Changing a nanobody against a coil-containing protein

The target, a coil-containing protein, has the sequence: MSNPSINPINHYQNQVKKVHEMVESVGFTLDEICTNEWENTYQILDGEEVIFSTKAITITSARPQIRAFVEGYKYRDKEAWKI

The starting binder, a nanobody of 120 residues, is: QVQLQESGGGLVQPGGSLRLSCAASGSIDSIISLGWYRQDPGKGRELVALINSGGGTIYAGSVKGRFTISRDNAKNTVYLEMSSLKPEDTAVYYCNAYVLRLGDRVGKFWGQGTQVTVSS

Modelled complex:
Amino acid sequence: MSNPSINPINHYQNQVKKVHEMVESVGFTLDEICTNEWENTYQILDGEEVIFSTKAITITSARPQIRAFVEGYKYRDKEAWKI
Amino acid sequence: QVQLQESGGGLVQPGGSLRLSCAASGSIDSIISLGWYRQDPGKGRELVALINSGGGTIYAGSVKGRFTISRDNAKNTVYLEMSSLKPEDTAVYYCNAYVLRLGDRVGKFWGQGTQVTVSS
């Protein structure tokens, strides 16, 4: 009997939500734009201003780059307080 | 096809209160996040408040302690309760949604806006 708690659609939706929540936790939003049949563009926005852009096949493959941006933002914000 | 319908804007005196509502309808599989933005003429929209699918909230510093965002998942509706309103809160307020549609990528949708004017 398969494990009923694992559903590919629910798992994908949860991954999408987690990446969006990560970006939103620092006050930004994430847009997904189809670049071509093999590639999407992921943009982090402050209001309507694009402040980061990266390309990946899926949101889950974009996640490490998005995480690196968010963590870098948090680090720079902490450093600004020391000045 | 997703539509956002805003309501609750208007004219209020400083120190007053308003409650904005925004109902989402159409082809919605899951709502990722709902939010409120505001815009002065000639400027870009700025985030006021956002609530995600897990219930986490973010507020602009200028509205913390005065505004409260909430959602009713059964109605796909987001609310912005505004208190202690100031003239600088005067703007067009836009509802925003990030929505996962039927077998599609996440879509970004905007309402048409509702005017909030705080004036003596």
């Amino acid at each position: 009997m398969s494990n009923p708690s694992i559903n590919p659609i629910n798992h994908y939706q949860n991954q999408v939500k987690k990446v969006h929540e990560m970006v939103e936790s620092v006050g930004f939003t994430l847009d997904e734009i189809c670049t071509n049949e093999w590639e999407n563009t992921y943009q982090i926005l402050d209001g309507e201003e694009v402040i980061f852009s990266t390309k990946a096949i899926t949101i889950t493959s974009a996640r490490p780059q998005i995480r690196a941006f968010v963590e870098g933002y948090k680090y720079r914000d902490k450093e600004a307080w020391k000045i | 096809q997703v539509q956002l319908q805003e309501s609750g804007g208007g004219l209020v005196q400083p120190g007053g209160s308003l409650r904005l509502s925004c109902a989402a309808s159409g082809s919605i599989d899951s709502i990722i996040s709902l939010g409120w933005y505001r815009q002065d003429p000639g400027k870009g929209r700025e985030l006021v408040a956002l609530i995600n699918s897990g219930g986490g909230t973010i507020y602009a510093g200028s509205v913390k302690g005065r505004f409260t965002i909430s959602r009713d998942n059964a109605k796909n509706t987001v609310y912005l309760e505004m208190s202690s309103l100031k003239p600088e809160d005067t703007a067009v307020y836009y509802c925003n949604a990030y929505v996962l549609r039927l077998g599609d990528r996440v879509g970004k949708f905007w309402g048409q806006g509702t005017q909030v004017t705080v004036s003596s």

The site runs along a target helix from Y12 to S25, through a loop at G27 and F28, and into a strand from T29 to E32, with I9, N10, N40 and E48 also contributing. It is rich in acidic side chains. The binder's CDR1 starts against target Q13, K17, H20 and E24, CDR2 mainly against E21 and E24, and CDR3 spans helix and strand, while the framework reaches E48.

All structures and binding effects here come from prediction, with none measured in a laboratory. Numbering is sequential along each chain, without an antibody scheme. Each round alters the template, the best design up to that point.

The first round makes G54S in CDR2, and predicted binding improves. The glycine only grazes target E21, whereas serine hydrogen-bonds to it. A small hydroxyl suits an exposed carboxylate, and the new bond is the likely source of the gain. This variant becomes the template.

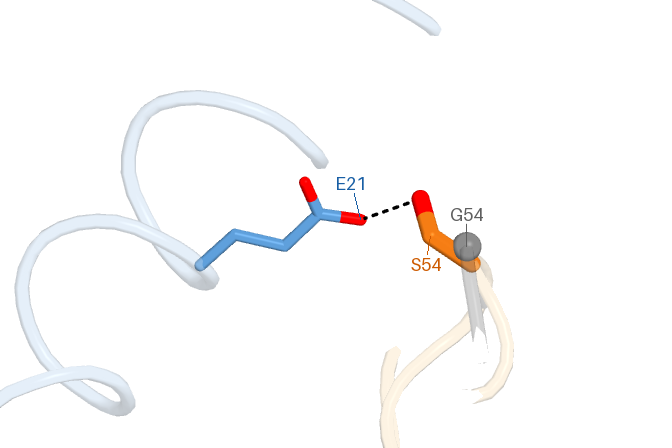
G54S beside target E21, with the old side chain gray, the new one orange and target residues blue. Here and below, any dashes link polar atoms that lie close in one sampled model; the text goes by what most predictions agree on, which may be fewer bonds.

In this binder, N52A in CDR2 with Y98F in CDR3 is predicted to reduce binding sharply, leaving no reliable pose. In the template, N52 rests against target E21, and Y98 lies against and hydrogen-bonds to target T29 and D31. Both changes strip polar groups from a polar interface, though their shares of the loss cannot be separated. The template stays.

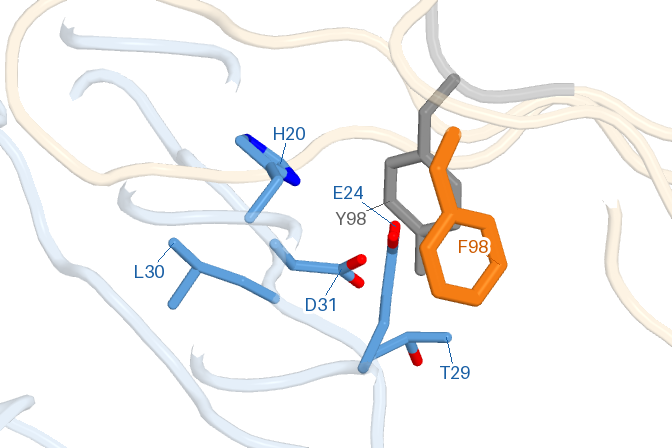
Y98F laid onto the earlier pose, with target H20, E24, T29, L30 and D31.

The CDR2 pair L50F and I58V seems, in the model, to hurt badly, and the binder cannot be placed with confidence. L50 had been sitting against target E24 and I58 against target S25. One side chain grows and the other shrinks, so either crowding or lost contact could be responsible. Neither is kept.

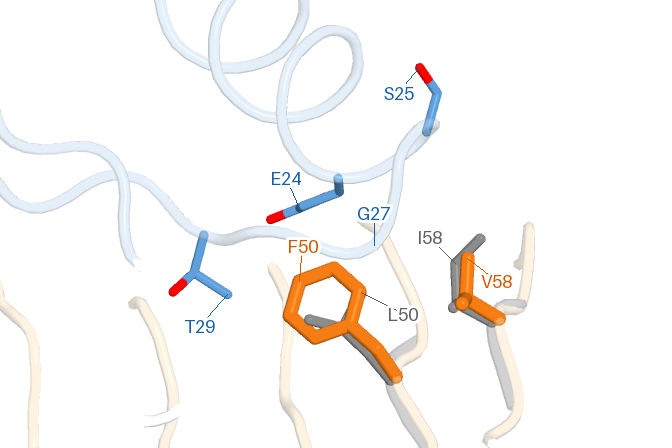
L50F and I58V laid onto the earlier pose, with target E24, S25, G27 and T29.

When S33N, I58Y and Y98Q are applied, one in each CDR, contact with the target should weaken greatly. No convincing complex emerges. The changes disturb the hydrogen bond from S33 to target E24, the fit of I58 against target S25 and the hold of Y98 on the strand, too much at once to blame any one.

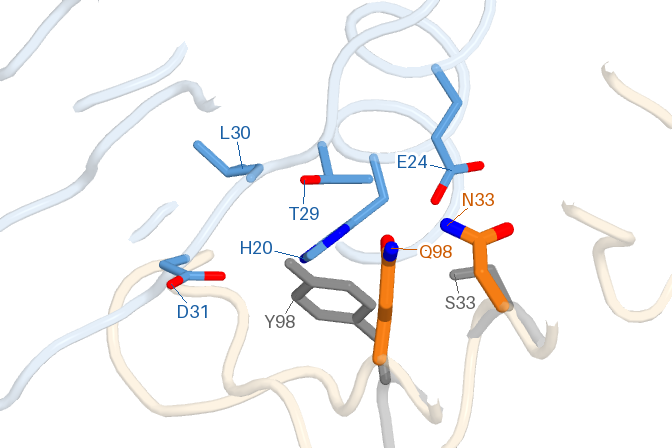
Y98Q and S33N laid onto the earlier pose, with target H20, E24, T29, L30 and D31.

Binding-wise, the variant with S53Q in CDR2 and Y98Q is predicted to be impaired. S53 had hydrogen-bonded to target E21, and Y98 to target T29 and D31. The binder now adopts a different pose, with Q53 just brushing target I9 and Q13, and Q98 brushing Y12. Glutamine can make hydrogen bonds, but here neither one recovers the old partners, and the template stands.

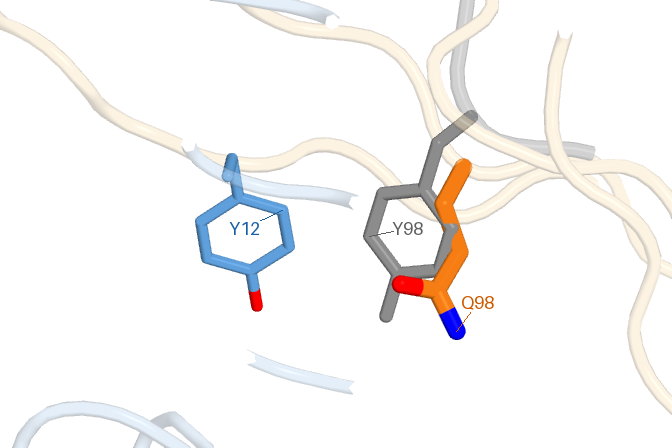
Y98Q near target Y12, with the old binder laid onto the new pose.

Next, Y98R with R101Q, both in CDR3, boosts predicted binding. Arginine keeps the contact and hydrogen bond with target T29, bonds to the backbone of L30 and forms a salt bridge with D31. Position 101 has no lasting contact before or after, so the arginine's fit to the acidic strand is the likelier cause, although it is not tested alone.

Elsewhere, binder N52 gains a hydrogen bond to target E24, while S33 and S53 lose theirs to E24 and E21, and I58 moves from target S25 to E24 and G27. Both changes enter the template.

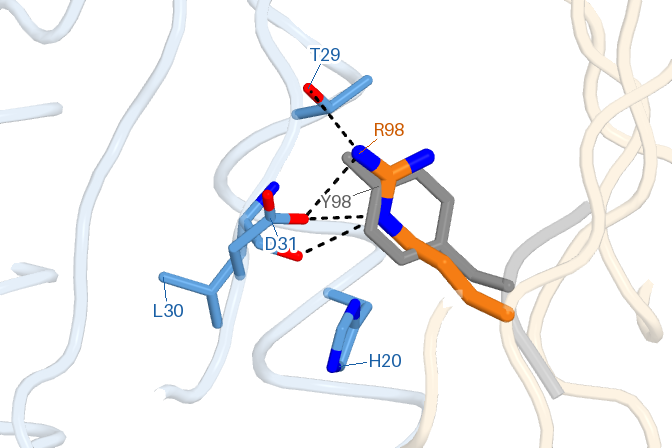
Y98R with target H20, T29, L30 and D31.

The CDR3 set L100A, L102S and D104G seems to hurt severely, with no trustworthy pose predicted. In the template, L100 leans on target Y12 and Q13, D104 touches Y12 and makes a backbone hydrogen bond with it, and L102 has no consistent partner. Trimming all three might loosen the loop or its hold on the helix. The set is dropped.

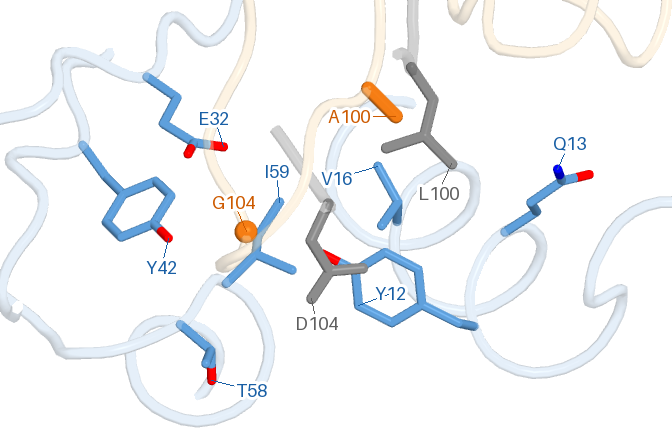
D104G and L100A laid onto the earlier pose, with target Y12, Q13, V16, E32, Y42, T58 and I59.

When G56N in CDR2 is applied with L100A and D104G, contact with the target should strengthen. N56 reaches target S25, which the glycine did not engage. A100 gives up target Y12 but nestles against Q13 and V16, with a backbone hydrogen bond to Q13, while G104 only skims Y12 and V16. Smaller side chains may let CDR3 settle closer to the helix.

Binder D29 and I31 gain backbone hydrogen bonds to target K17 as S30 loses its bond there, and framework L47 replaces R45 in bonding to target E48. All three changes are carried forward. Since L100A and D104G appear in both rounds, the previous loss presumably reflects L102S, the absence of N56, or both.

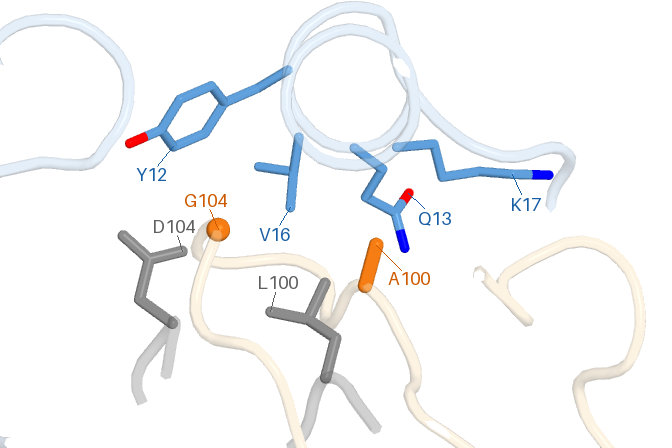
L100A and D104G with target Y12, Q13, V16 and K17.

Binding-wise, the variant with S30D in CDR1 and A100G is predicted to be heavily impaired. D30 turns a glancing contact into a salt bridge with target K17, but G100 lets go of target Q13 and V16, and the backbone bonds from binder D29, I31 and L47 disappear. The new charge pair apparently cannot make up for these losses, whichever change causes them. The template stays.

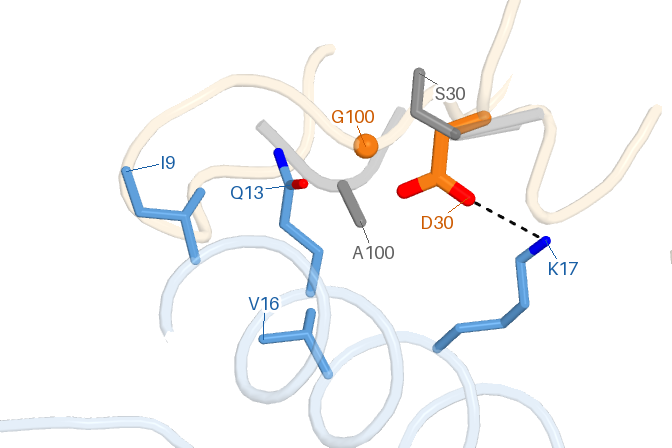
A100G and S30D with target I9, Q13, V16 and K17.

On its own, G104P reduces predicted binding. Like the glycine, proline makes only light contacts, now with target Y12, E32, N40 and Y42, and neighboring binder R105 loses its salt bridge to target E32. The rigid ring probably bends the loop away from a shape that supports that bridge, so glycine remains.

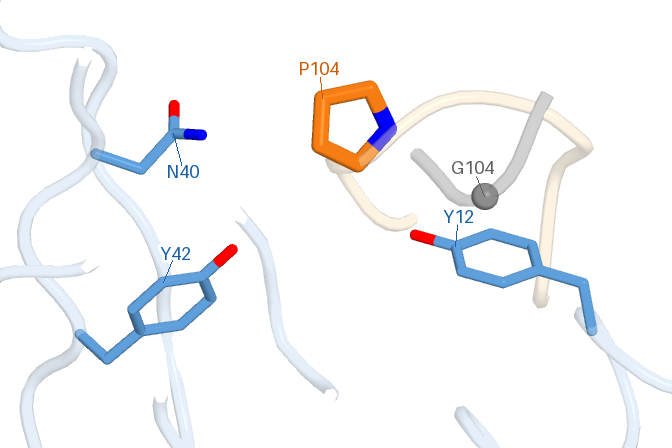
G104P with target Y12, N40 and Y42, the old binder laid onto the new pose.

The I58K change seems to hurt greatly, leaving the model without a credible pose. The template's isoleucine lies against target E24, G27 and F28, where the helix ends. Lysine might look attractive near a glutamate, but a flexible, charged chain is probably a poor substitute for a branched nonpolar one on this patch.

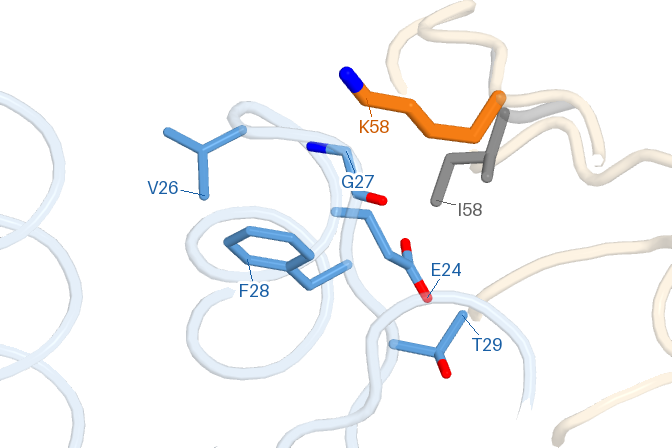
I58K laid onto the earlier pose, with target E24, V26, G27, F28 and T29.

When L102Y is applied, contact with the target should persist about unchanged. Leucine is at the fringe of target N10, Y12 and Q13, and tyrosine only grazes Q13, while binder R98 picks up contact with target T29. This edge position seems to have room for a ring without rewarding it, and the template keeps leucine.

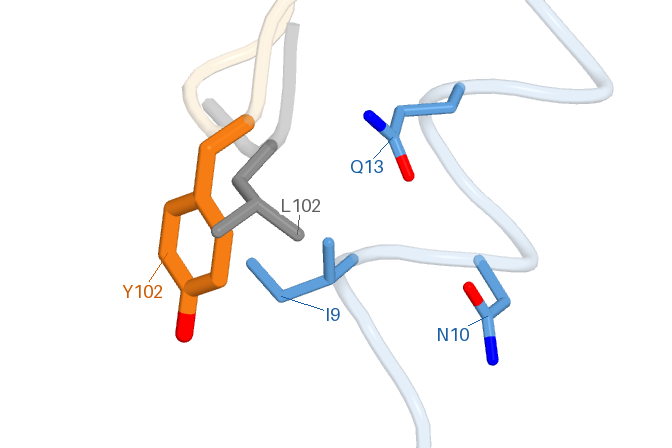
L102Y with target I9, N10 and Q13.

Binding-wise, the I58N variant is predicted to be severely impaired, with no dependable placement. Asparagine is close to isoleucine in size but puts a polar amide where the template meets target E24, G27 and F28. Together with the lysine result, this suggests that nonpolar contact matters at 58.

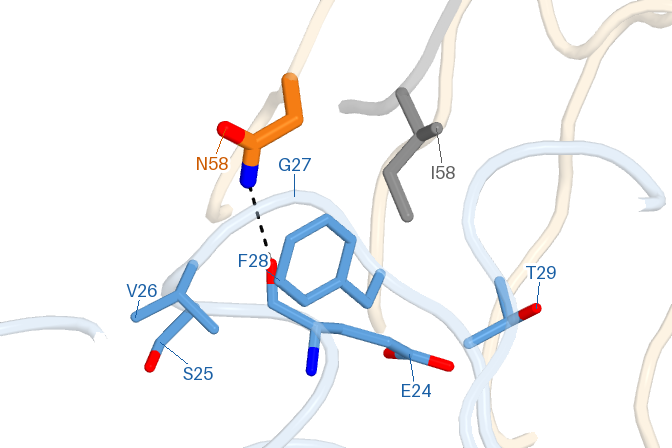
I58N with target E24, S25, V26, G27, F28 and T29.

In this binder, D29E in CDR1 with R98K and K108R in CDR3 reduces predicted binding. E29 preserves the backbone bond to target K17, and R108 the salt bridge to target D31. K98, however, leaves D31 for a salt bridge with target E24, contact and a hydrogen bond with H20, and a bond to the L30 backbone. Losing the bridge from 98 to D31 may outweigh these additions, though the other changes could contribute. None is kept.

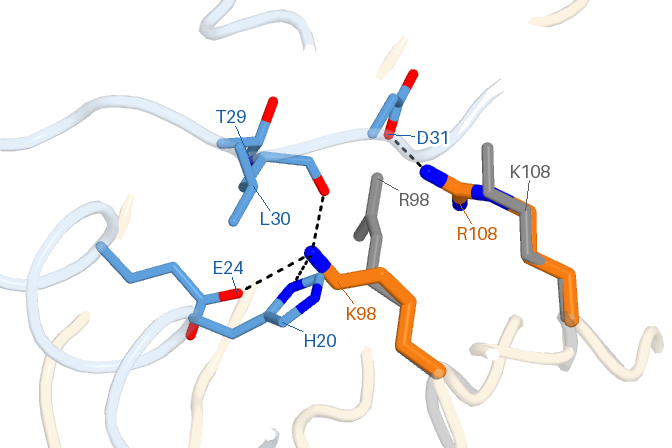
R98K and K108R with target H20, E24, T29, L30 and D31.

The combination of I31Y, L50R and L102D, one in each CDR, seems to hurt in the prediction. Y31 lacks the backbone bond that isoleucine made to target K17, and R50 leaves target E24 to skim T29. D102 gains a hydrogen bond to target Q13, but binder A100 loses its own bond there and its contact with V16. New hydrogen bonds from binder S53 and R98 apparently do not compensate, and the template stands.

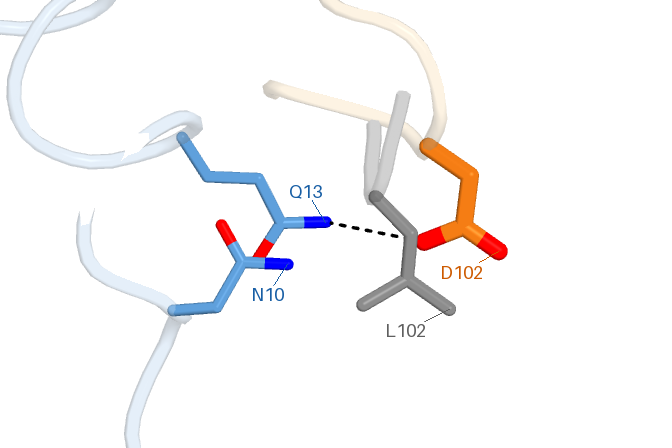
L102D with target N10 and Q13.

When V99I, A100L and Q101R are applied in CDR3, contact with the target should weaken. Position 99 stays out of the interface, and R101 loses the glutamine's faint touch on target Q13. L100 still meets target Q13 and V16, but without the backbone bond. Binder S30 and R45 resume their old bonds to target K17 and E48 at the expense of D29, I31 and L47. This partial reversal fits the idea that alanine allows a closer seat, and A100 stays.

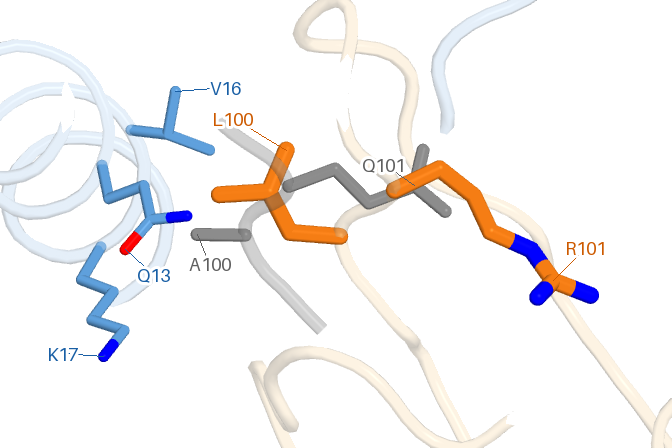
A100L and Q101R with target Q13, V16 and K17.

Binding-wise, the variant with I58L and R98Y is predicted to be greatly impaired, and no pose is convincing. Tyrosine cannot form the salt bridge to target D31, and leucine reshapes the contact with target E24, G27 and F28. Earlier templates held a pose with Y98, which casts suspicion on I58L, but the background has changed since then. Both are dropped.

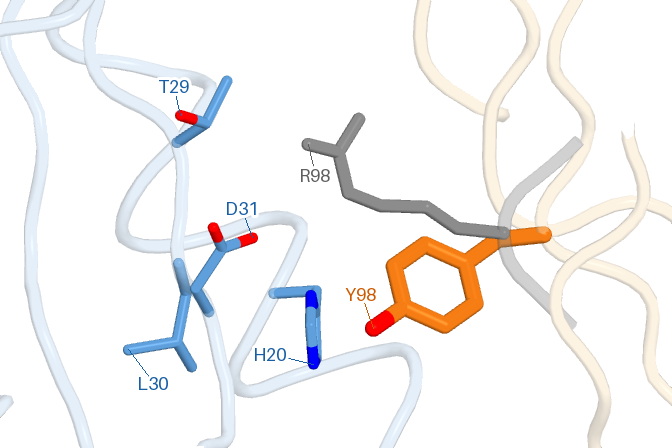
R98Y laid onto the earlier pose, with target H20, T29, L30 and D31.

In CDR2, N52T with S54D sharply reduces predicted binding and leaves the complex poorly defined. In the template, N52 touches target E21 and hydrogen-bonds to E24, while S54 bonds to E21. Threonine may be too short to reach, and aspartate brings a negative charge toward a glutamate. Either could explain the loss, and neither is kept.

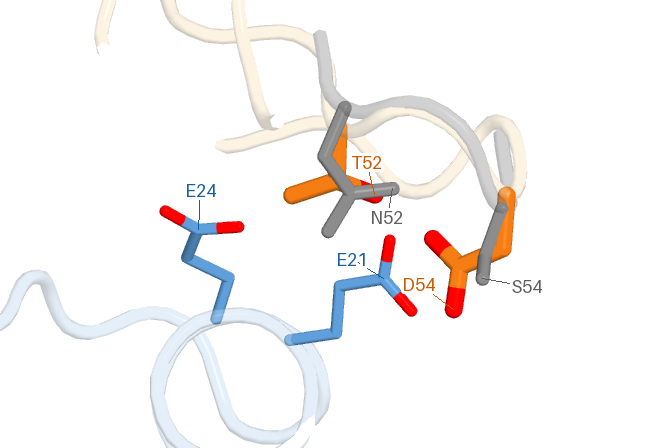
S54D and N52T laid onto the earlier pose, with target E21 and E24.

The CDR3 pair R98E and L102G seems to hurt badly, with no reliable complex predicted. Glutamate replaces the salt bridge to target D31 with likely repulsion. Glycine removes only light contacts with target N10, Y12 and Q13, though it may also slacken the loop. The charge reversal is the more obvious suspect, but it is not isolated.

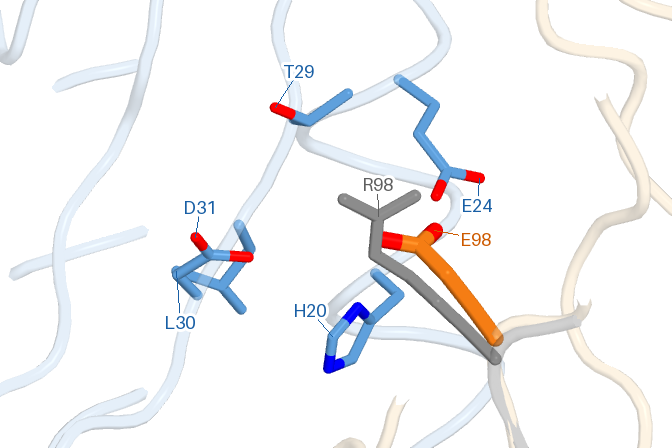
R98E laid onto the earlier pose, with target H20, E24, T29, L30 and D31.

The best design overall is the template from round eight, carrying G54S, G56N, Y98R, L100A, R101Q and D104G. It is predicted to bind far better than the starting binder, with moderate confidence in the modelled interface.

Its sequence is: QVQLQESGGGLVQPGGSLRLSCAASGSIDSIISLGWYRQDPGKGRELVALINSSGNTIYAGSVKGRFTISRDNAKNTVYLEMSSLKPEDTAVYYCNARVAQLGGRVGKFWGQGTQVTVSS

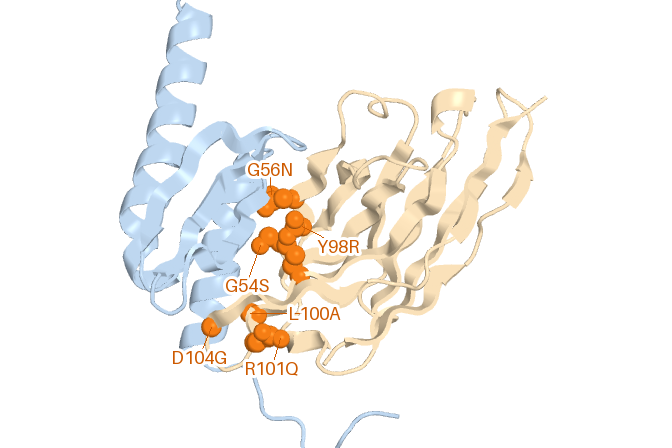
The whole final complex, with the target pale blue, the binder pale orange and side chains that differ from the start as orange spheres.

The predictions favor a binder that meets this target's acidic strand with positive charge: arginine at 98 and K108 facing target D31, and R105 facing E32 and N40. Along the helix they favor neutral hydrogen-bond donors, with binder N52 and S54 serving target E24 and E21, and N56 resting by S25. Isoleucine at 58, against target E24, G27 and F28, appears especially hard to replace, since every variant that alters it loses its pose. Binder L50 adds nonpolar contact at target E24, as I32 and V106 do at H20.

Near target Q13 and V16, the preferred design has alanine at 100 and glycine at 104, a combination that comes with backbone bonds from CDR1 to target K17 and from framework L47 to target E48. Position 102 accepts leucine or tyrosine. The predictions argue against polar or charged residues at 58 and proline at 104 and, less directly because other changes came with them, against acids at 54 or 98 and glycine or leucine at 100. A new salt bridge or hydrogen bond is not enough when it comes at the cost of the contacts that seat the loops.